# Shaping a minibinder against bacterial methionine–tRNA ligase

A loop methionine, with a greasy side chain and a backbone open to hydrogen bonding, marked this site on bacterial methionine–tRNA ligase, the enzyme that loads methionine onto its tRNA.

Target sequence: MSNDLPKQAETRSAAETLSPSVDSSEIVNAGTPAIQAAAQQADEQIDIELFGRVKLRVGQIESAEKIEKSKKLLKLQVNLGPTYGKRQILAGISQFYQPEELVGRKIVVVANLKPAKLMGEESQGMLLAASNQDLSVLNLVDPGQDLEVGSEVR

Starting 64-residue binder: QDYLDELEELFDKLFEGEISKEEYERRYEELKSKVMKNASEEEREKKKKELENRHKFYMYMYPQ

Predicted structure:
Amino acid sequence: MSNDLPKQAETRSAAETLSPSVDSSEIVNAGTPAIQAAAQQADEQIDIELFGRVKLRVGQIESAEKIEKSKKLLKLQVNLGPTYGKRQILAGISQFYQPEELVGRKIVVVANLKPAKLMGEESQGMLLAASNQDLSVLNLVDPGQDLEVGSEVR
Amino acid sequence: QDYLDELEELFDKLFEGEISKEEYERRYEELKSKVMKNASEEEREKKKKELENRHKFYMYMYPQ
């Protein structure tokens, strides 16, 4: 029981502290803590069949407006082409984009997502955006302008 | 469904920053427990899945 104390777990660490080689980068930089942290936080791998069930399409934003009771949500009307039609999509991008700059923009949409409600409005899909961790930067994923609405994204 | 509307209202508060994620999760578990306690045996698994699926959607939508 007491032998499970941190001192036994730190036997290696104590020795490392007493001999601080400046070139012991393998112990400090490439060492065990980084590998363990990555292993503990790594996401599970998926197979191609699972990913293939997600249907991504090029959509074009036809209109955008703020939702009165929300600081973050925009309500978008998005054309997904002949297969999936026109959709209302809610996106938490109001702090990064003004509605008027979004009209006509082509985006990438998860087209086969079950609907959900936010702020009393229905969302019939989800657009893709990239952001940094503190949300100081967000960019809509851009499929380019020369693709037809409804084109596959794979 | 009244319970999915209640979950939506709870998530709206989290999304707008009115409550913390910890408070949302606590209230979500309370809501789930209440719904399970009140559900008939026939409906319990369906309501559990509906709540869990919607909760997962909201957690994906919520910025980390």

Every structure and binding outcome here came from computation, not from experiment.

On the binder's helix 1, E8 and D12 hydrogen-bonded to the backbone of that methionine, target M119, while F11, F15 and E16 met the surrounding surface. On helix 3, R54, F57, Y58, Y60 and M61 covered a patch that included target A116, K117 and M126. Each mutant was made from, and compared with, the best design so far, called the parent.

## 1. E8D, F15I

The predicted effect of E8D with F15I was a large reduction in binding. Binder E8 had bonded to the backbone of target M119 and G120, and F15 had rested against target K72 and L73. The smaller replacements may have fallen short, but the mutant could not be placed reliably.

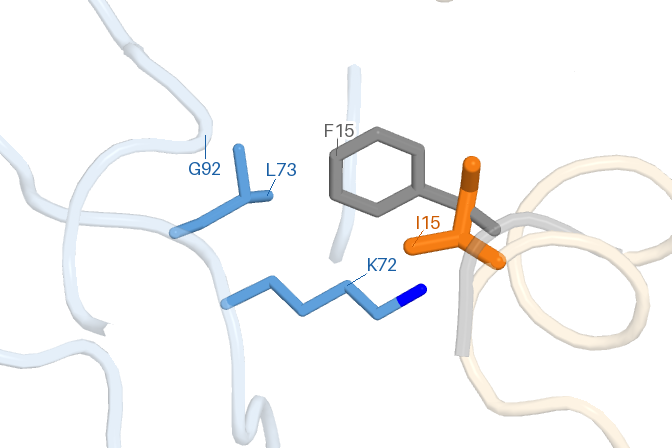
F15I overlaid on the parent's pose near target K72, L73 and G92, with the old side chain gray, the new one orange and target residues blue. Throughout, dashed lines are the polar contacts of just the one model drawn; the text follows the consensus of the predictions, so the two can differ.

## 2. E8Q, E16Y, Y60M

Carrying E8Q, E16Y and Y60M, the binder was expected to bind far less readily. E16 had hydrogen-bonded to target S70 and the K71 backbone, and Y60 had touched target M126. No dependable pose emerged, though removing acids beside lysine-rich segments plausibly hurt.

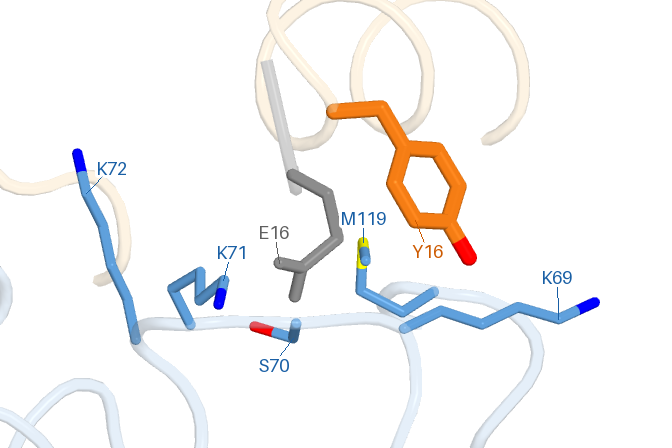
E16Y beside target S70, K71 and M119.

## 3. E16Q, R54Y, Y60L

Weaker binding was computed for E16Q, R54Y and Y60L. The original side chains had met target S70, A116 and M126, respectively. With the mutant's placement uncertain, no single mutation could be blamed.

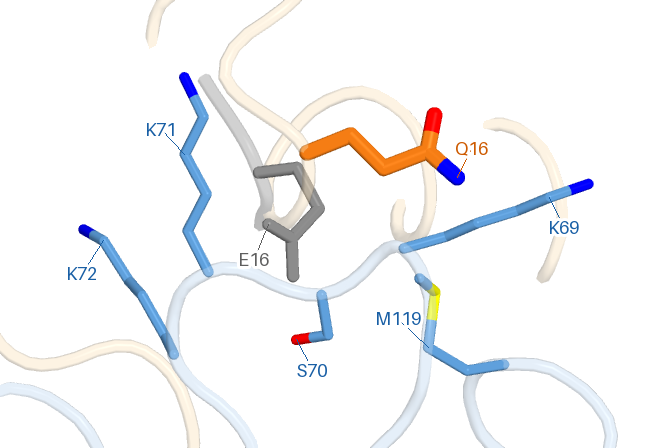
E16Q near target S70, K71 and M119.

## 4. Y58W

When Y58W was introduced, predicted binding weakened. Binder Y58 had hydrogen-bonded to the backbone of target K117. Tryptophan, bulkier and without a hydroxyl, probably could not reproduce that bond, although its position remained unresolved.

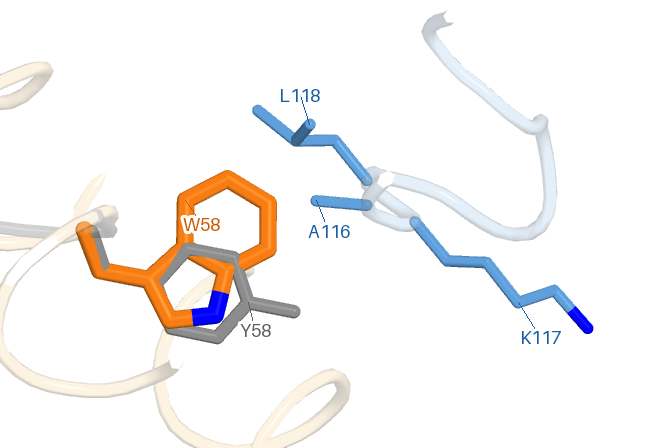
Y58W overlaid on the parent's pose, with target A116, K117 and L118.

## 5. D12N, E16R, R54K

The D12N, E16R, R54K mutant was a far worse predicted binder than the parent. Its pose was unclear, but it neutralized the acid beside target M119 and reversed the charge beside target K71, suggesting electrostatic repulsion.

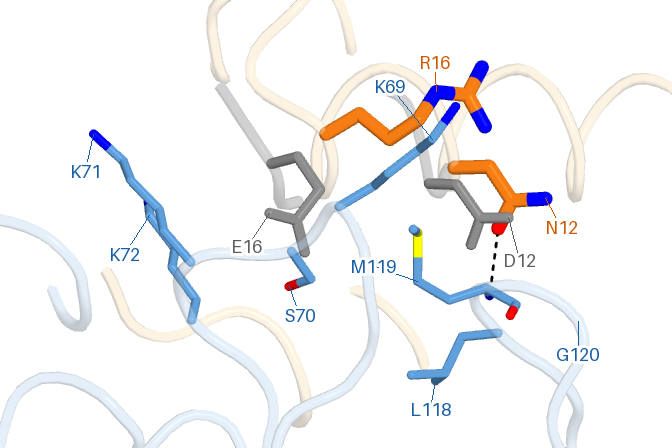
E16R and D12N with target K69 through K72 and M119.

## 6. E8K, E16Y

The modelled effect of E8K with E16Y was a steep drop in binding. Binder E8 had lain against target K117, which a lysine might repel, and E16's hydrogen bonds were also at risk. No trustworthy pose was available to check either idea.

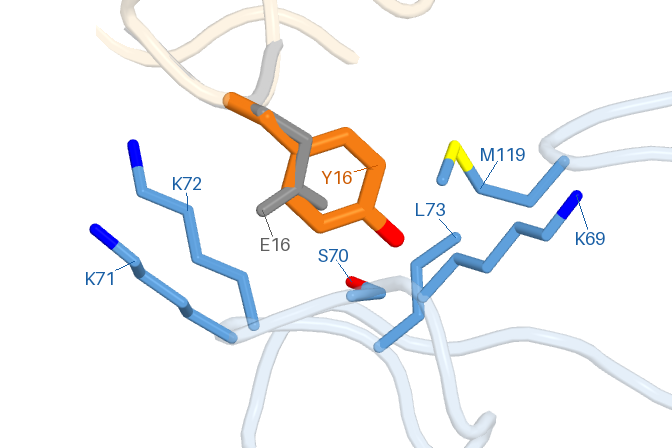
E16Y overlaid on the parent's pose near target S70, K71 and M119.

## 7. R54Y, Y58L

With R54Y and Y58L, the binder was predicted to bind less readily. It also docked differently: Y54 met target L73, L118 and M119 instead of A116, and L58 met target K72. Leucine's side chain cannot hydrogen-bond, so losing the link to target K117 may have freed helix 3.

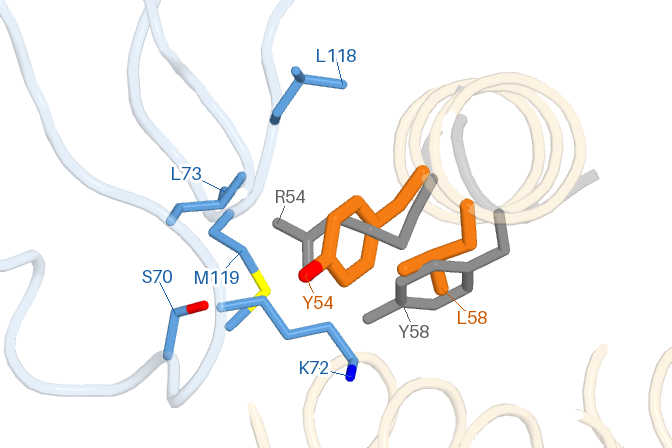
R54Y and Y58L near target K72, L73, L118 and M119, with the parent overlaid on the new pose.

## 8. D12L, F15G, Y58D

Much weaker binding was computed for D12L, F15G and Y58D, with no convincing placement. The mutations removed aromatic rings from both contacting helices, along with the acid that had bonded to target M119. Glycine may also have destabilized helix 1.

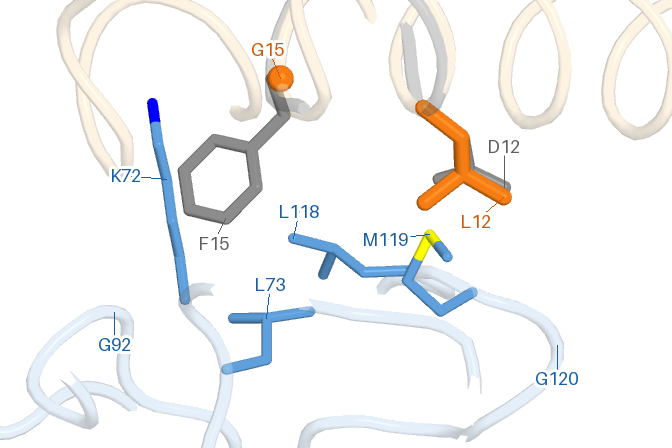
D12L and F15G overlaid on the parent's pose, with target K72, L73 and M119.

## 9. K32Y, F57W, Y60L

Once K32Y, F57W and Y60L were introduced, predicted binding improved, and this mutant replaced the starting design as parent. In a shifted pose, W57 kept target L113, A116 and M126 but exchanged L118 for S123, while binder F15 picked up L118. L60 still touched target M126, and Y32 made no lasting contact. The larger ring at position 57 may have covered this mostly hydrophobic patch better, but its contribution was not isolated.

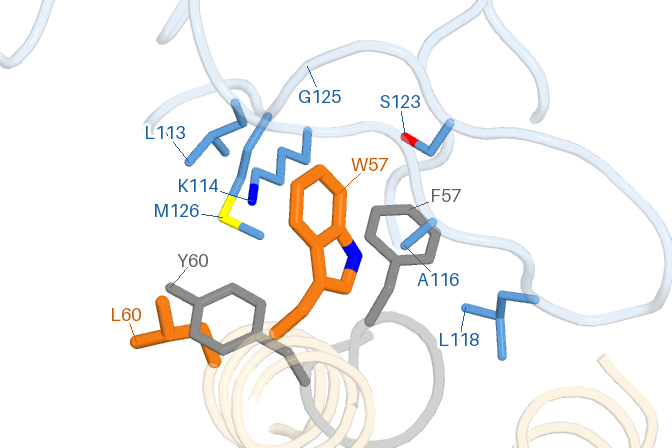
F57W and Y60L with target L113, A116, S123 and M126.

## 10. Y58R

The Y58R mutant was modelled as a far worse binder than the parent. Arginine only grazed target A116 and K117, without tyrosine's backbone hydrogen bond. As the pose shifted, binder E8 lost target L118 and G120, and R54 lost target A116, suggesting that Y58 had helped position both helices.

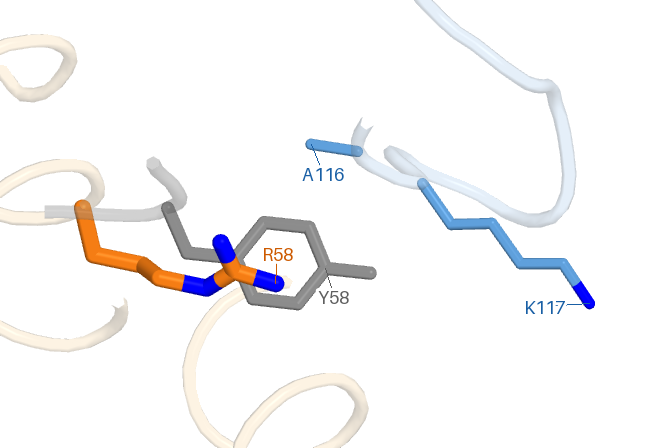
Y58R beside target A116 and K117.

## 11. F11I, E16Q, E22L

The computed effect of F11I, E16Q and E22L was reduced binding. I11 still met target L118, and L22 stayed off the interface. Q16 kept target M119 but lost the bonds to S70 and K71, while binder F15 moved its backbone bond from target K72 to S70. That lysine-rich loop may have preferred glutamate, although E16Q was not tested alone.

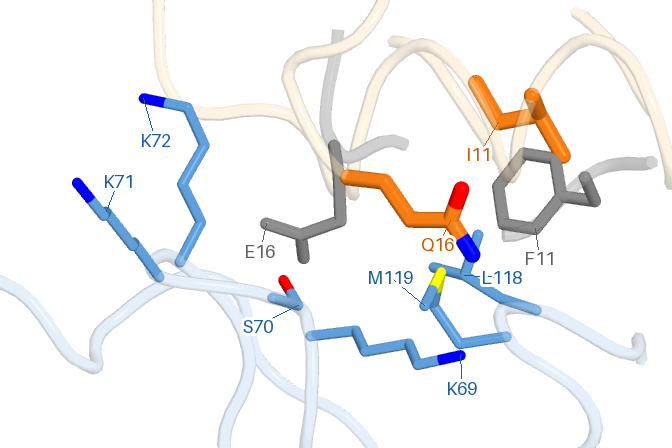
E16Q and F11I with target S70, K71, L118 and M119.

## 12. Y62D

Given Y62D, the binder was expected to bind more readily, and it became the parent. The pose shifted, but neither residue at this loop position held a target contact, so contacts did not explain the gain.

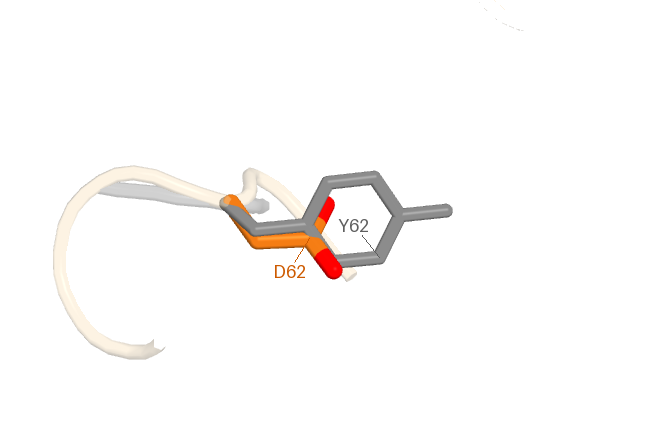
Y62D, with the parent overlaid on the new pose and no target residue close enough to draw.

## 13. E52I

Weaker binding was computed for E52I. This helix 3 position engaged the target neither before nor after. Binder E8 lost its packing against target L118 as the pose moved, suggesting an indirect effect.

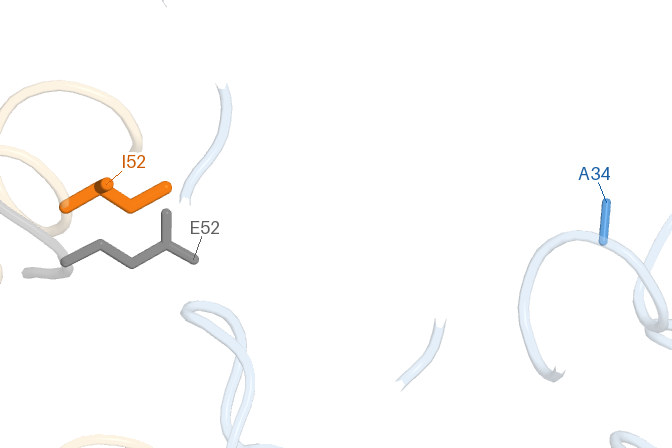
E52I with target A34.

## 14. K37R

When K37R was introduced, predicted binding stayed about the same, and the parent was kept. The swap preserved a positive charge on helix 2 at a position without persistent target contact.

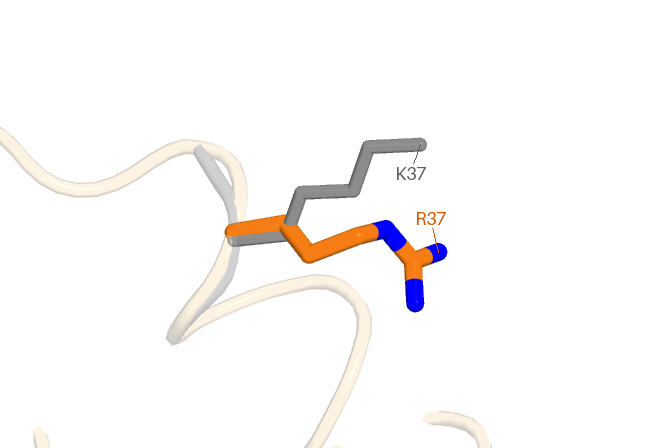
K37R, with the parent overlaid on the new pose and no target residue nearby.

## 15. E50D

The E50D mutant was about as good a predicted binder as the parent and was not carried forward. It merely shortened a helix 3 acid outside the interface.

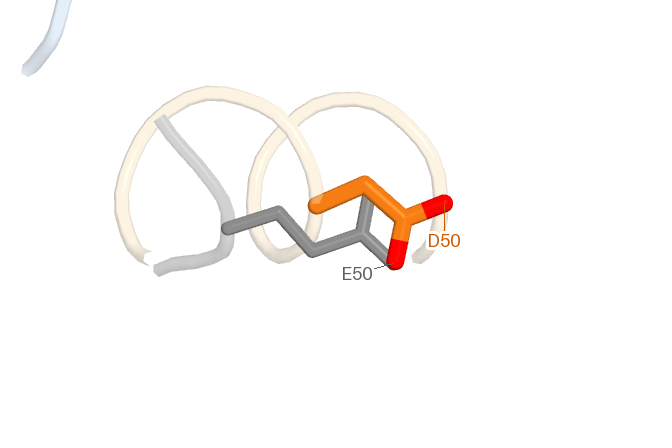
E50D, with no target residue in drawing range.

## 16. Y28F, S33A

The modelled effect of Y28F with S33A on binding was roughly neutral, so the parent stood. Each mutation removed a helix 2 hydroxyl that had no regular partner on the target.

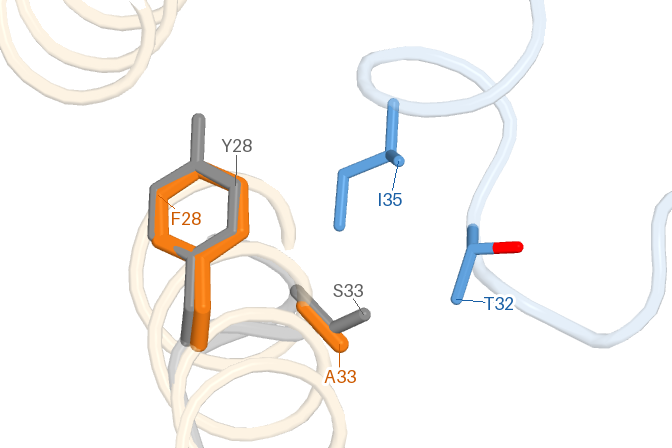
Y28F and S33A with target T32 and I35.

## 17. K13R, Y28F, E52I

Bearing K13R, Y28F and E52I, the binder was predicted to bind far less readily. In a different pose, F28 met target S24, I27 and V28, and I52 met target E26, I27 and A30, while R13 stayed free. The added hydrophobic surface may have encouraged this alternative docking.

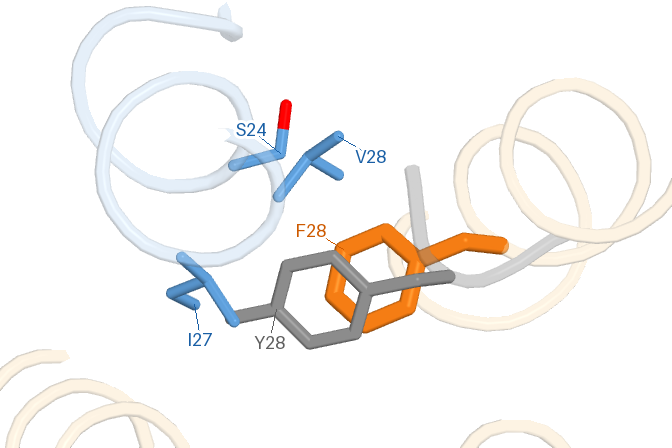
Y28F near target S24, I27 and V28, with the parent overlaid on the new pose.

## 18. D12T, E52I

Tighter binding was computed for D12T with E52I, and both were kept. T12 gave up aspartate's backbone bond to target M119 but still packed against that residue, while binder E16 lost its M119 contact. I52 remained unengaged. Because E52I alone had hurt the same parent, D12T probably drove the gain, perhaps because threonine's methyl group suited the methionine.

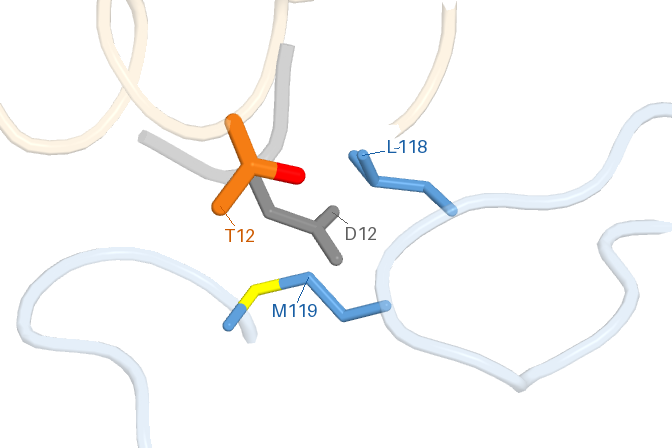
D12T beside target L118 and M119.

## What the target wanted

The best design combined D12T, K32Y, E52I, F57W, Y60L and Y62D. It had a confidently modelled interface and far better predicted binding than the start.

Final sequence: QDYLDELEELFTKLFEGEISKEEYERRYEELYSKVMKNASEEEREKKKKELINRHKWYMLMDPQ

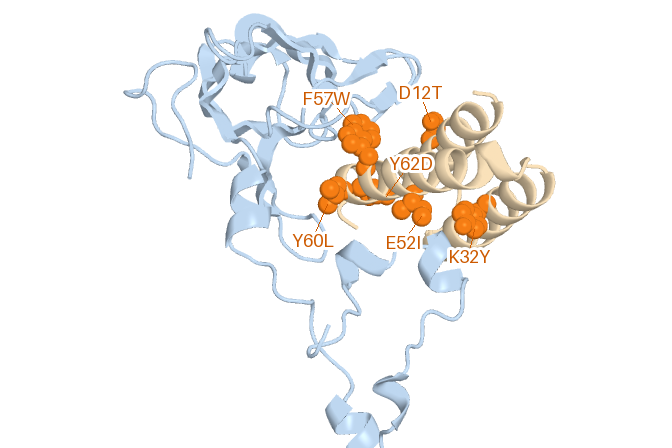
The final complex, with the target pale blue, the binder pale orange and the mutated side chains as orange spheres.

The predictions favored a hydrophobic core to the interface: aromatic F11, F15 and W57 around target L118, with W57, L60 and M61 covering target M126. A small threonine at binder position 12 appeared to suit target M119.

Around that core, they favored hydrogen-bonding side chains: glutamate at 8 for the target's M119 and G120 backbone, glutamate at 16 for its S70 and K71, and tyrosine at 58 for its K117 backbone. The evidence was clearest for Y58, where single mutations lowered predicted binding. In the final model, binder D5 and E25 also formed salt bridges with target K117 and R12, respectively, and Y32 touched target A15.

The predictions argued against replacing Y58 and, from combined mutations only, against shrinking F15 or replacing E8 and E16. The preferred binder offered acids to the target's lysines and rings to the hydrophobic surface between them.